# Mutating a minibinder against GDP-mannose 4,6-dehydratase

GDP-mannose 4,6-dehydratase catalyses the first step in converting GDP-mannose to GDP-fucose. The target was this enzyme, possibly just one domain of it.

Target sequence: MKKVALITGITGQDGSFLAEFLLQKDYEVHGILRRSSSFNTGRIEHLYFDEWVRDMRQKRLINLHYGDMTDSSSLIRIIQMVQPDEIYNLAAQSHVKVSFDVPEYTAEADAIGTLRMLEAVRILGLEKKTKIYQASTSELYGLVQEVPQKETTPFYPRSPYGVAKQYGFWITKNYRESYGMFAVNGILFNHESERRGETFVTRKITLAAAA

Starting 94-residue minibinder: GLSLKAKMRMVKAFNAMGEAEALKYVRAVLNDDEALLELMMELNNAFKELEEAIEEGGEGAEKAKEEEEEVFKFLDKFLELKEKVKEIEAAENQ

Predicted starting complex, target first:
Amino acid sequence: MKKVALITGITGQDGSFLAEFLLQKDYEVHGILRRSSSFNTGRIEHLYFDEWVRDMRQKRLINLHYGDMTDSSSLIRIIQMVQPDEIYNLAAQSHVKVSFDVPEYTAEADAIGTLRMLEAVRILGLEKKTKIYQASTSELYGLVQEVPQKETTPFYPRSPYGVAKQYGFWITKNYRESYGMFAVNGILFNHESERRGETFVTRKITLAAAA
Amino acid sequence: GLSLKAKMRMVKAFNAMGEAEALKYVRAVLNDDEALLELMMELNNAFKELEEAIEEGGEGAEKAKEEEEEVFKFLDKFLELKEKVKEIEAAENQ
């Protein structure tokens, strides 16, 4: 029986590595894609498109769904349909600089979007089934990614993106403690440092869970 | 979304395009994230339906295999032309 994963932000660098890793582990992989016409953040990475084509040629299907972190009904519909064993919430308005231009959208997508994801799982009664992995960022600490960052390091975000991710960090912890959900924070240090990206991504998530 | 029949019409039309027309299409799609995502979604869904028909066997399996080959042709042609678009745009940005 295949484990089912749902990935937000699947077209990003971390999301695409995770998708490939989970496909290799014989997961049924689902991704949420946003119709992004309001804020032009650039083109889809050509590497992701090439990888997607390669997977399709090898008959490794990734199940794609239109949704948005700003739209709770879309998240509820997708989660209800997919019935995931694991959710990886990697979606974010990920451009730190852009977050200064659109701070309210950043809050809606990155902060409240995290809340919407947690609520969707709770409302659907999936809290005993679905494990939730919330992606964190070095922006929580306001310093370079290579500084040793530990669970005890004080938060000092320096951008609307960092502030939104801080909300996501704490609300994830709160839902875990208040409702007994498996909801954990992952801290992403440096997505470029590992040749074997599957191990690197898993290691980051495991570090947050140990805390 | 489009019916499988409509999706396959799109696939076959692109496969039949001459290089110049196909380049224009590929360039337009690559420069519009919404169009690219829509294409990926439609192909993903078409492939899923074709794979299900092949797995079930029966009357539709042979047609589904033929249509799946058309999807593979589309993907190969699109990738080849994508590289040409990258070269053209790089030259234009010099």

The target's site combined hydrophobic helical residues (Ile44, Tyr48, Phe49, Trp52, Val53, Met56), strand residues (Leu33, Leu64, Tyr66) and charged groups (Arg35, Glu45, Asp50, Arg57, Lys59). The binder met it mainly with helices 3 and 4. All structures and binding effects here were computed, not measured, and may be mistaken.

## Leu30Lys and Ala53Ile

With Leu30Lys and Ala53Ile, predicted affinity increased, and this variant replaced the start as the running best. In binder helix 2, Leu30 had hydrogen-bonded to the target's Arg43 through the backbone, whereas Lys30 lay against the target's His46. Binder position 53 made no lasting target contact either way. These contacts did not clearly explain the gain.

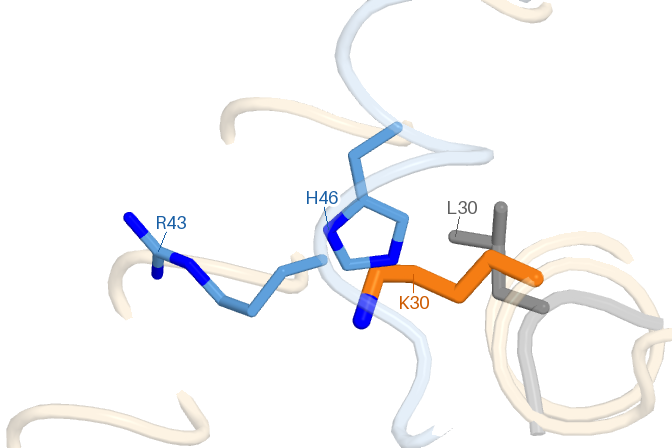
Leu30Lys beside target Arg43 and His46, with the old side chain gray, the new one orange and target residues blue. Throughout, dashed lines are the polar contacts of just the one model drawn; the text goes by what most predictions agree on, which may be fewer bonds.

## Met40Tyr and Asp76Trp

Met40Tyr with Asp76Trp brought a large predicted loss, leaving no reliable binding arrangement. Binder Met40 had nestled among the target's Tyr48, Phe49 and Trp52, while binder Asp76 formed a salt bridge with target Arg57. A rigid tyrosine may not have fitted where flexible methionine did, and tryptophan could not supply the negative charge.

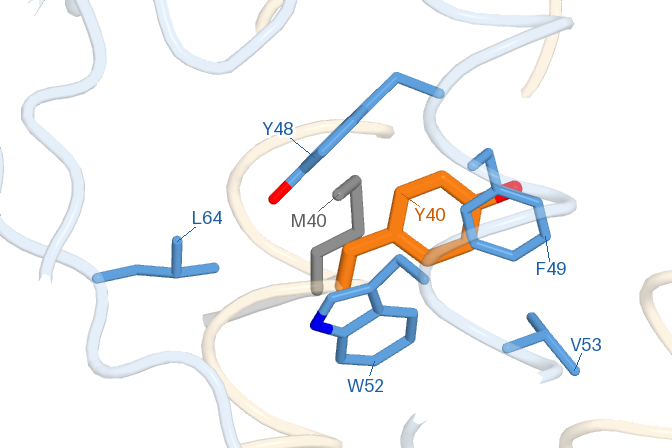
Met40Tyr, overlaid on the earlier design's pose, near target Tyr48, Phe49 and Trp52.

## Leu37Ala, Phe72Trp and Glu83His

The modelled interface deteriorated sharply under Leu37Ala, Phe72Trp and Glu83His, and the binder's placement became uncertain. Binder Leu37 had touched target Leu33, and binder Phe72 target Arg57. Shrinking one or enlarging the other may have spoiled the packing, outweighing any relief from removing the binder's Glu83 from beside the like-charged target Asp50.

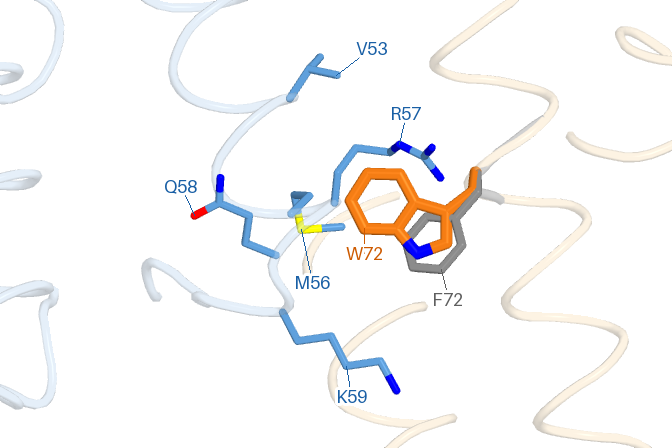
Phe72Trp, overlaid on the earlier design's pose, near target Met56, Arg57 and Lys59.

## Asn44Arg, Lys48His and Glu51Arg

Asn44Arg, Lys48His and Glu51Arg were together predicted to make binding far weaker, with no dependable pose. The original helix 3 residues had made, respectively, hydrogen bonds to the target's Ile62 backbone and Asn63, and a salt bridge to its Lys59. Reversing the charge facing that lysine plausibly turned attraction into repulsion.

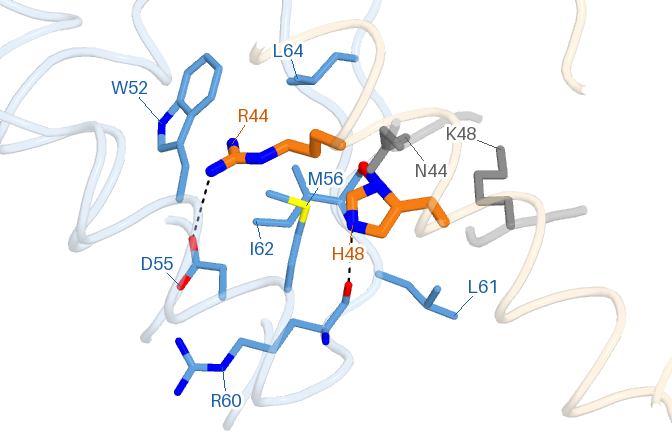
Asn44Arg and Lys48His near target Trp52, Leu61 and Ile62.

## Asn44Thr, Phe47Met and Lys82Arg

The modelled interaction got stronger with Asn44Thr, Phe47Met and Lys82Arg, and all three were carried forward. Binder Thr44 exchanged asparagine's hydrogen bond to the target's Ile62 backbone for one to Trp52, and rested against target residues 61 to 63. Binder Met47 kept target Met56 as a neighbour and traded Lys59 for Leu61.

On helix 4, Arg82 bridged to both Glu45 and Asp50 of the target, where lysine had paired only with Asp50; arginine's broad charged group suits such sharing. Binder Asp33 also gained hydrogen bonds to the target's Arg43 and Ile44 backbone. No mutation could be credited alone.

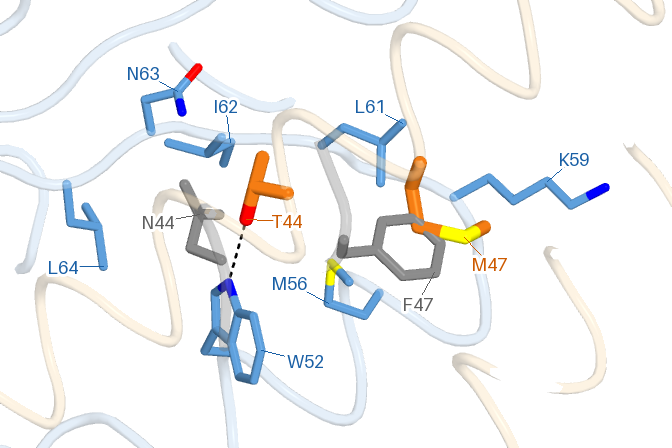
Asn44Thr and Phe47Met near target Trp52, Met56, Leu61 and Ile62.

## Ala16Glu, Lys30Leu and Asp33Leu

Predicted affinity decreased with Ala16Glu, Lys30Leu and Asp33Leu. Binder Asp33 had hydrogen-bonded to the target's Tyr66 and its backbone from Gly42 to Ile44. Leucine, whose side chain cannot form such bonds, merely touched target Glu45, a likely reason for the loss. Binder position 30 meanwhile lost its contact with that glutamate, and position 16 had no steady contact before or after.

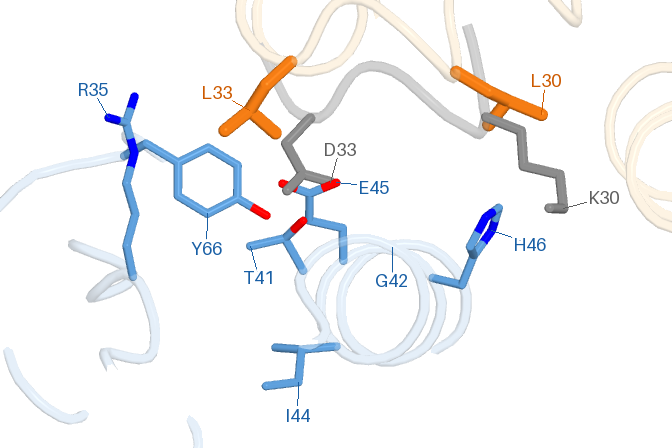
Asp33Leu and Lys30Leu near target Gly42, Ile44, Glu45 and Tyr66.

## Leu79Val and Lys86Arg

Leu79Val and Lys86Arg left predicted affinity essentially unchanged, so the running best stood. The shorter binder Val79 still reached target Val53, though no longer Phe49. Binder Arg86 preserved lysine's salt bridge to target Glu45, suggesting that either positive side chain could serve.

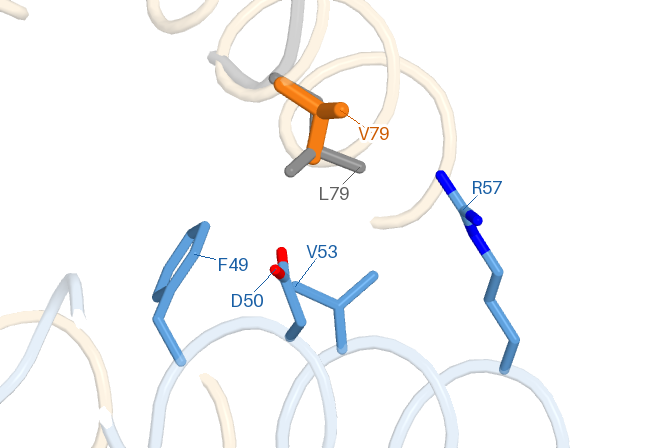
Leu79Val near target Phe49 and Val53.

## Met40Phe, Phe72His and Lys86Ile

A steep predicted loss followed Met40Phe, Phe72His and Lys86Ile, and no trustworthy pose emerged. Binder Met40 had sat among the target's Ile44, Phe49 and Trp52, and again an aromatic ring may have fitted poorly. However, the variant also altered the binder's ring against target Arg57 and removed a charge paired with target Glu45.

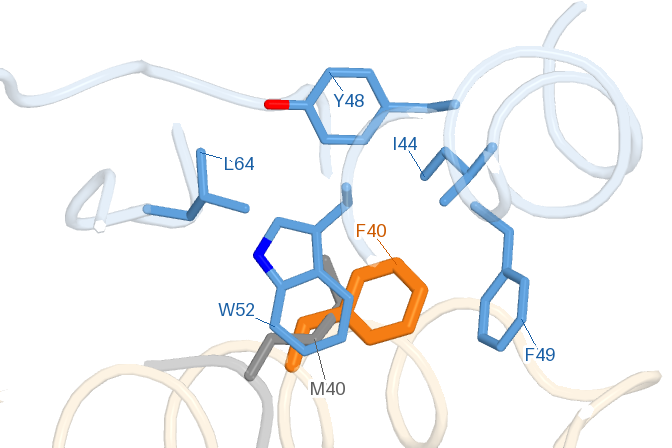
Met40Phe near target Ile44, Phe49 and Trp52.

## Met40Leu and Leu79Ile

The variant carrying Met40Leu and Leu79Ile was predicted to bind more weakly. Binder Leu40 retained the target's Phe49 and Trp52 but lost Ile44, while binder Ile79 retained Phe49 but lost Val53. Both swaps preserved hydrophobicity, so side-chain shape probably mattered.

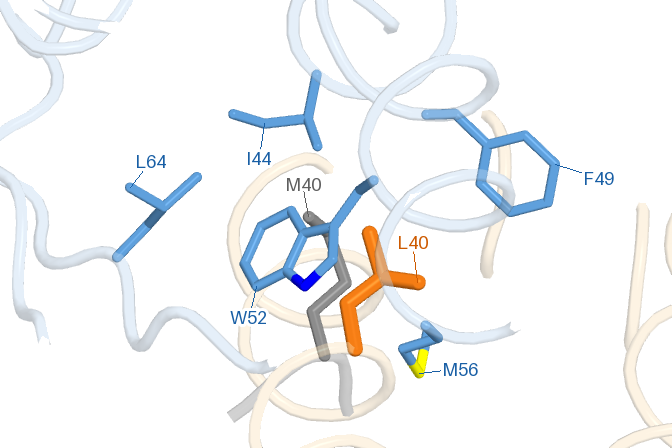
Met40Leu near target Ile44, Phe49 and Trp52.

## Lys48Pro and Arg82Gly

With Lys48Pro and Arg82Gly, the modelled interaction became much weaker and its geometry unreliable. Binder Lys48 had contacted target Leu61 and Asn63, and binder Arg82 had bridged the target's Glu45 and Asp50. Besides removing those side chains, proline and glycine both tend to destabilize helices.

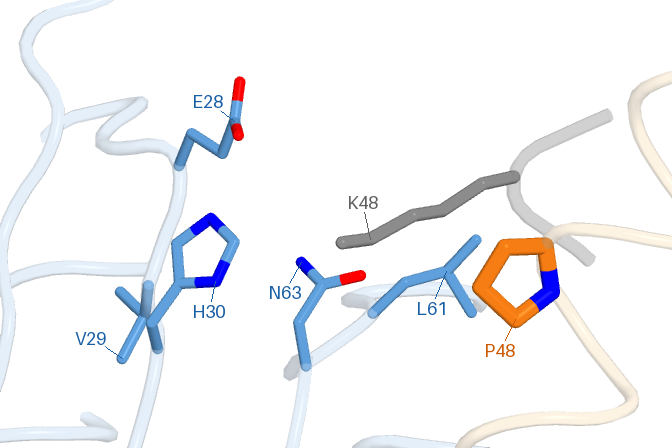
Lys48Pro near target Leu61 and Asn63.

## Asp33Thr, Phe78Met and Arg82His

Predicted affinity fell greatly with Asp33Thr, Phe78Met and Arg82His. Binder Thr33 lost aspartate's hydrogen-bond network and only grazed target Glu45. Binder His82, shorter than arginine and usually uncharged, just brushed target Asp50. Since binder Met78 maintained phenylalanine's contact with target Phe49, the two polar losses seemed the likelier causes.

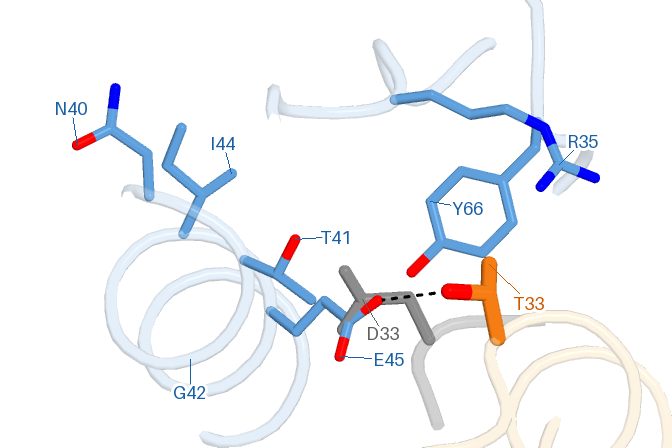
Asp33Thr near target Gly42, Ile44, Glu45 and Tyr66.

## Leu43Met and Lys86Thr

The modelled interface deteriorated with Leu43Met and Lys86Thr. Binder Met43 leaned on target Trp52 as leucine had, but the short, neutral Thr86 gave up the salt bridge to target Glu45. Binder Asp33 also lost its hydrogen bonds to the target's Arg43 and Ile44 backbone. These polar losses may have outweighed the packing gained elsewhere.

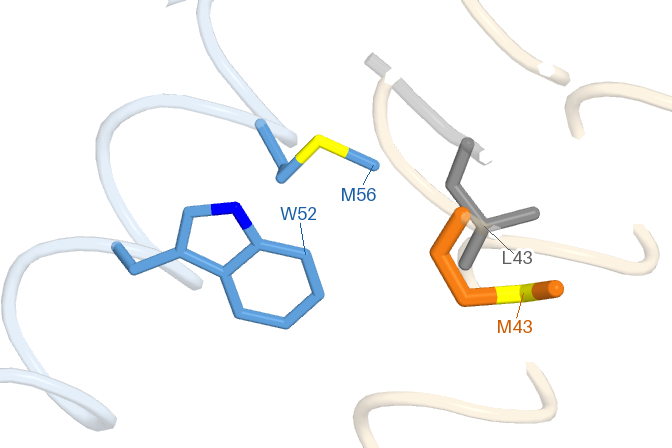
Leu43Met near target Trp52 and Met56.

## Leu36Lys and Glu68Arg

Leu36Lys and Glu68Arg produced a severe predicted loss, without a convincing pose. Binder Leu36 had covered the target's Ile44, Glu45 and Phe49, a largely hydrophobic spot probably ill suited to a charge. Binder Glu68 had paired with target Lys59, which arginine would be expected to repel.

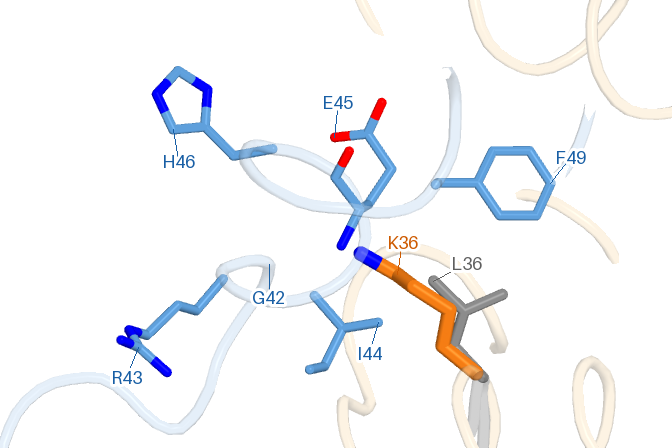
Leu36Lys, overlaid on the earlier design's pose, near target Ile44, Glu45 and Phe49.

## Leu37Val, Leu79Val and Lys86Arg

Combining Leu37Val, Leu79Val and Lys86Arg gave a predicted gain and a new running best. The latter two had been neutral as a pair and made the same contacts here, which pointed to Leu37Val. Binder Val37 kept the target's Ile44 and Tyr66 and exchanged Leu64 for Leu33. Binder Met40 and Met41 now reached target Leu64, and Met40 also reached target Tyr48. The smaller valine may have let its neighbours settle closer.

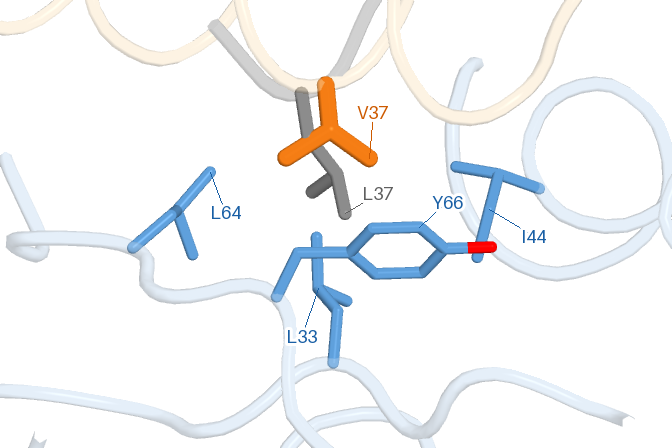
Leu37Val among target Leu33, Ile44, Leu64 and Tyr66.

## Val37Ile and Arg86Met

With Val37Ile and Arg86Met, the binder was predicted to bind more weakly. Its Ile37 touched target Leu33 and Tyr66 but no longer Ile44, and its uncharged Met86 forfeited the salt bridge to target Glu45. Either change could have been responsible.

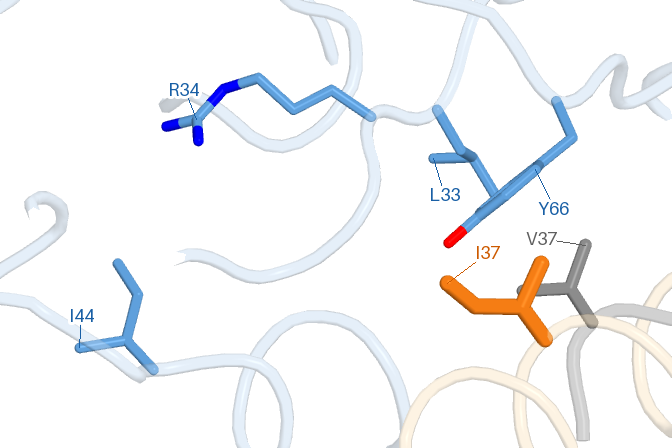
Val37Ile near target Leu33, Ile44 and Tyr66.

## The final design

The best design overall carried Leu30Lys, Leu37Val, Asn44Thr, Phe47Met, Ala53Ile, Leu79Val, Lys82Arg and Lys86Arg. It had a confidently modelled interface and was predicted to bind far more tightly than the start.

Final sequence: GLSLKAKMRMVKAFNAMGEAEALKYVRAVKNDDEALVELMMELTNAMKELEEIIEEGGEGAEKAKEEEEEVFKFLDKFVELREKVREIEAAENQ

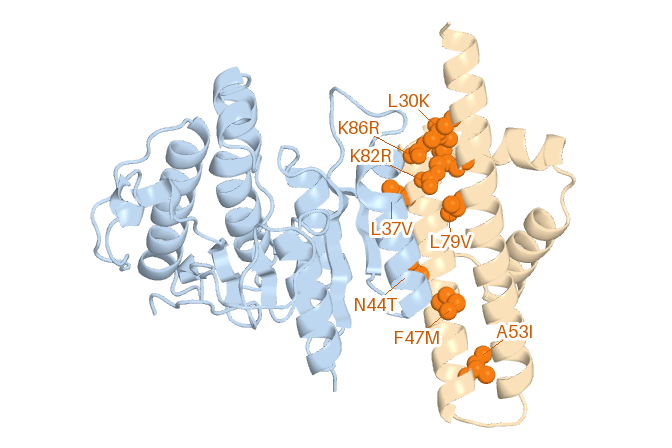
The final complex, with the target pale blue, the binder pale orange and side chains differing from the start as orange spheres.

## What this target wants

The predictions favored a hydrophobic centre on binder helix 3: Leu36, a compact Val37, a flexible Met40 and Leu43 against the target's Ile44, Phe49, Trp52 and Tyr66. Further along, binder Thr44, Met47 and Lys48 met the target's Trp52, Met56, Leu61 and Asn63. On helix 4, binder Phe78 and Val79 covered target Phe49 and Val53.

Around this centre, the predictions favored polar partners. Binder Asp33 bonded to the target's backbone at residues 42 to 44. Acidic binder residues faced target Lys59 (positions 51 and 68) and Arg57 (position 76). Binder Arg82 paired with target Glu45 and Asp50, and lysine or arginine at 86 with Glu45.

The models argued against aromatic rings at binder position 40, a charge at 36, positive residues facing target Lys59, helix breakers, and giving up the charges at 33, 82 or 86. Because mutations came in groups, each of these cautions remains an inference.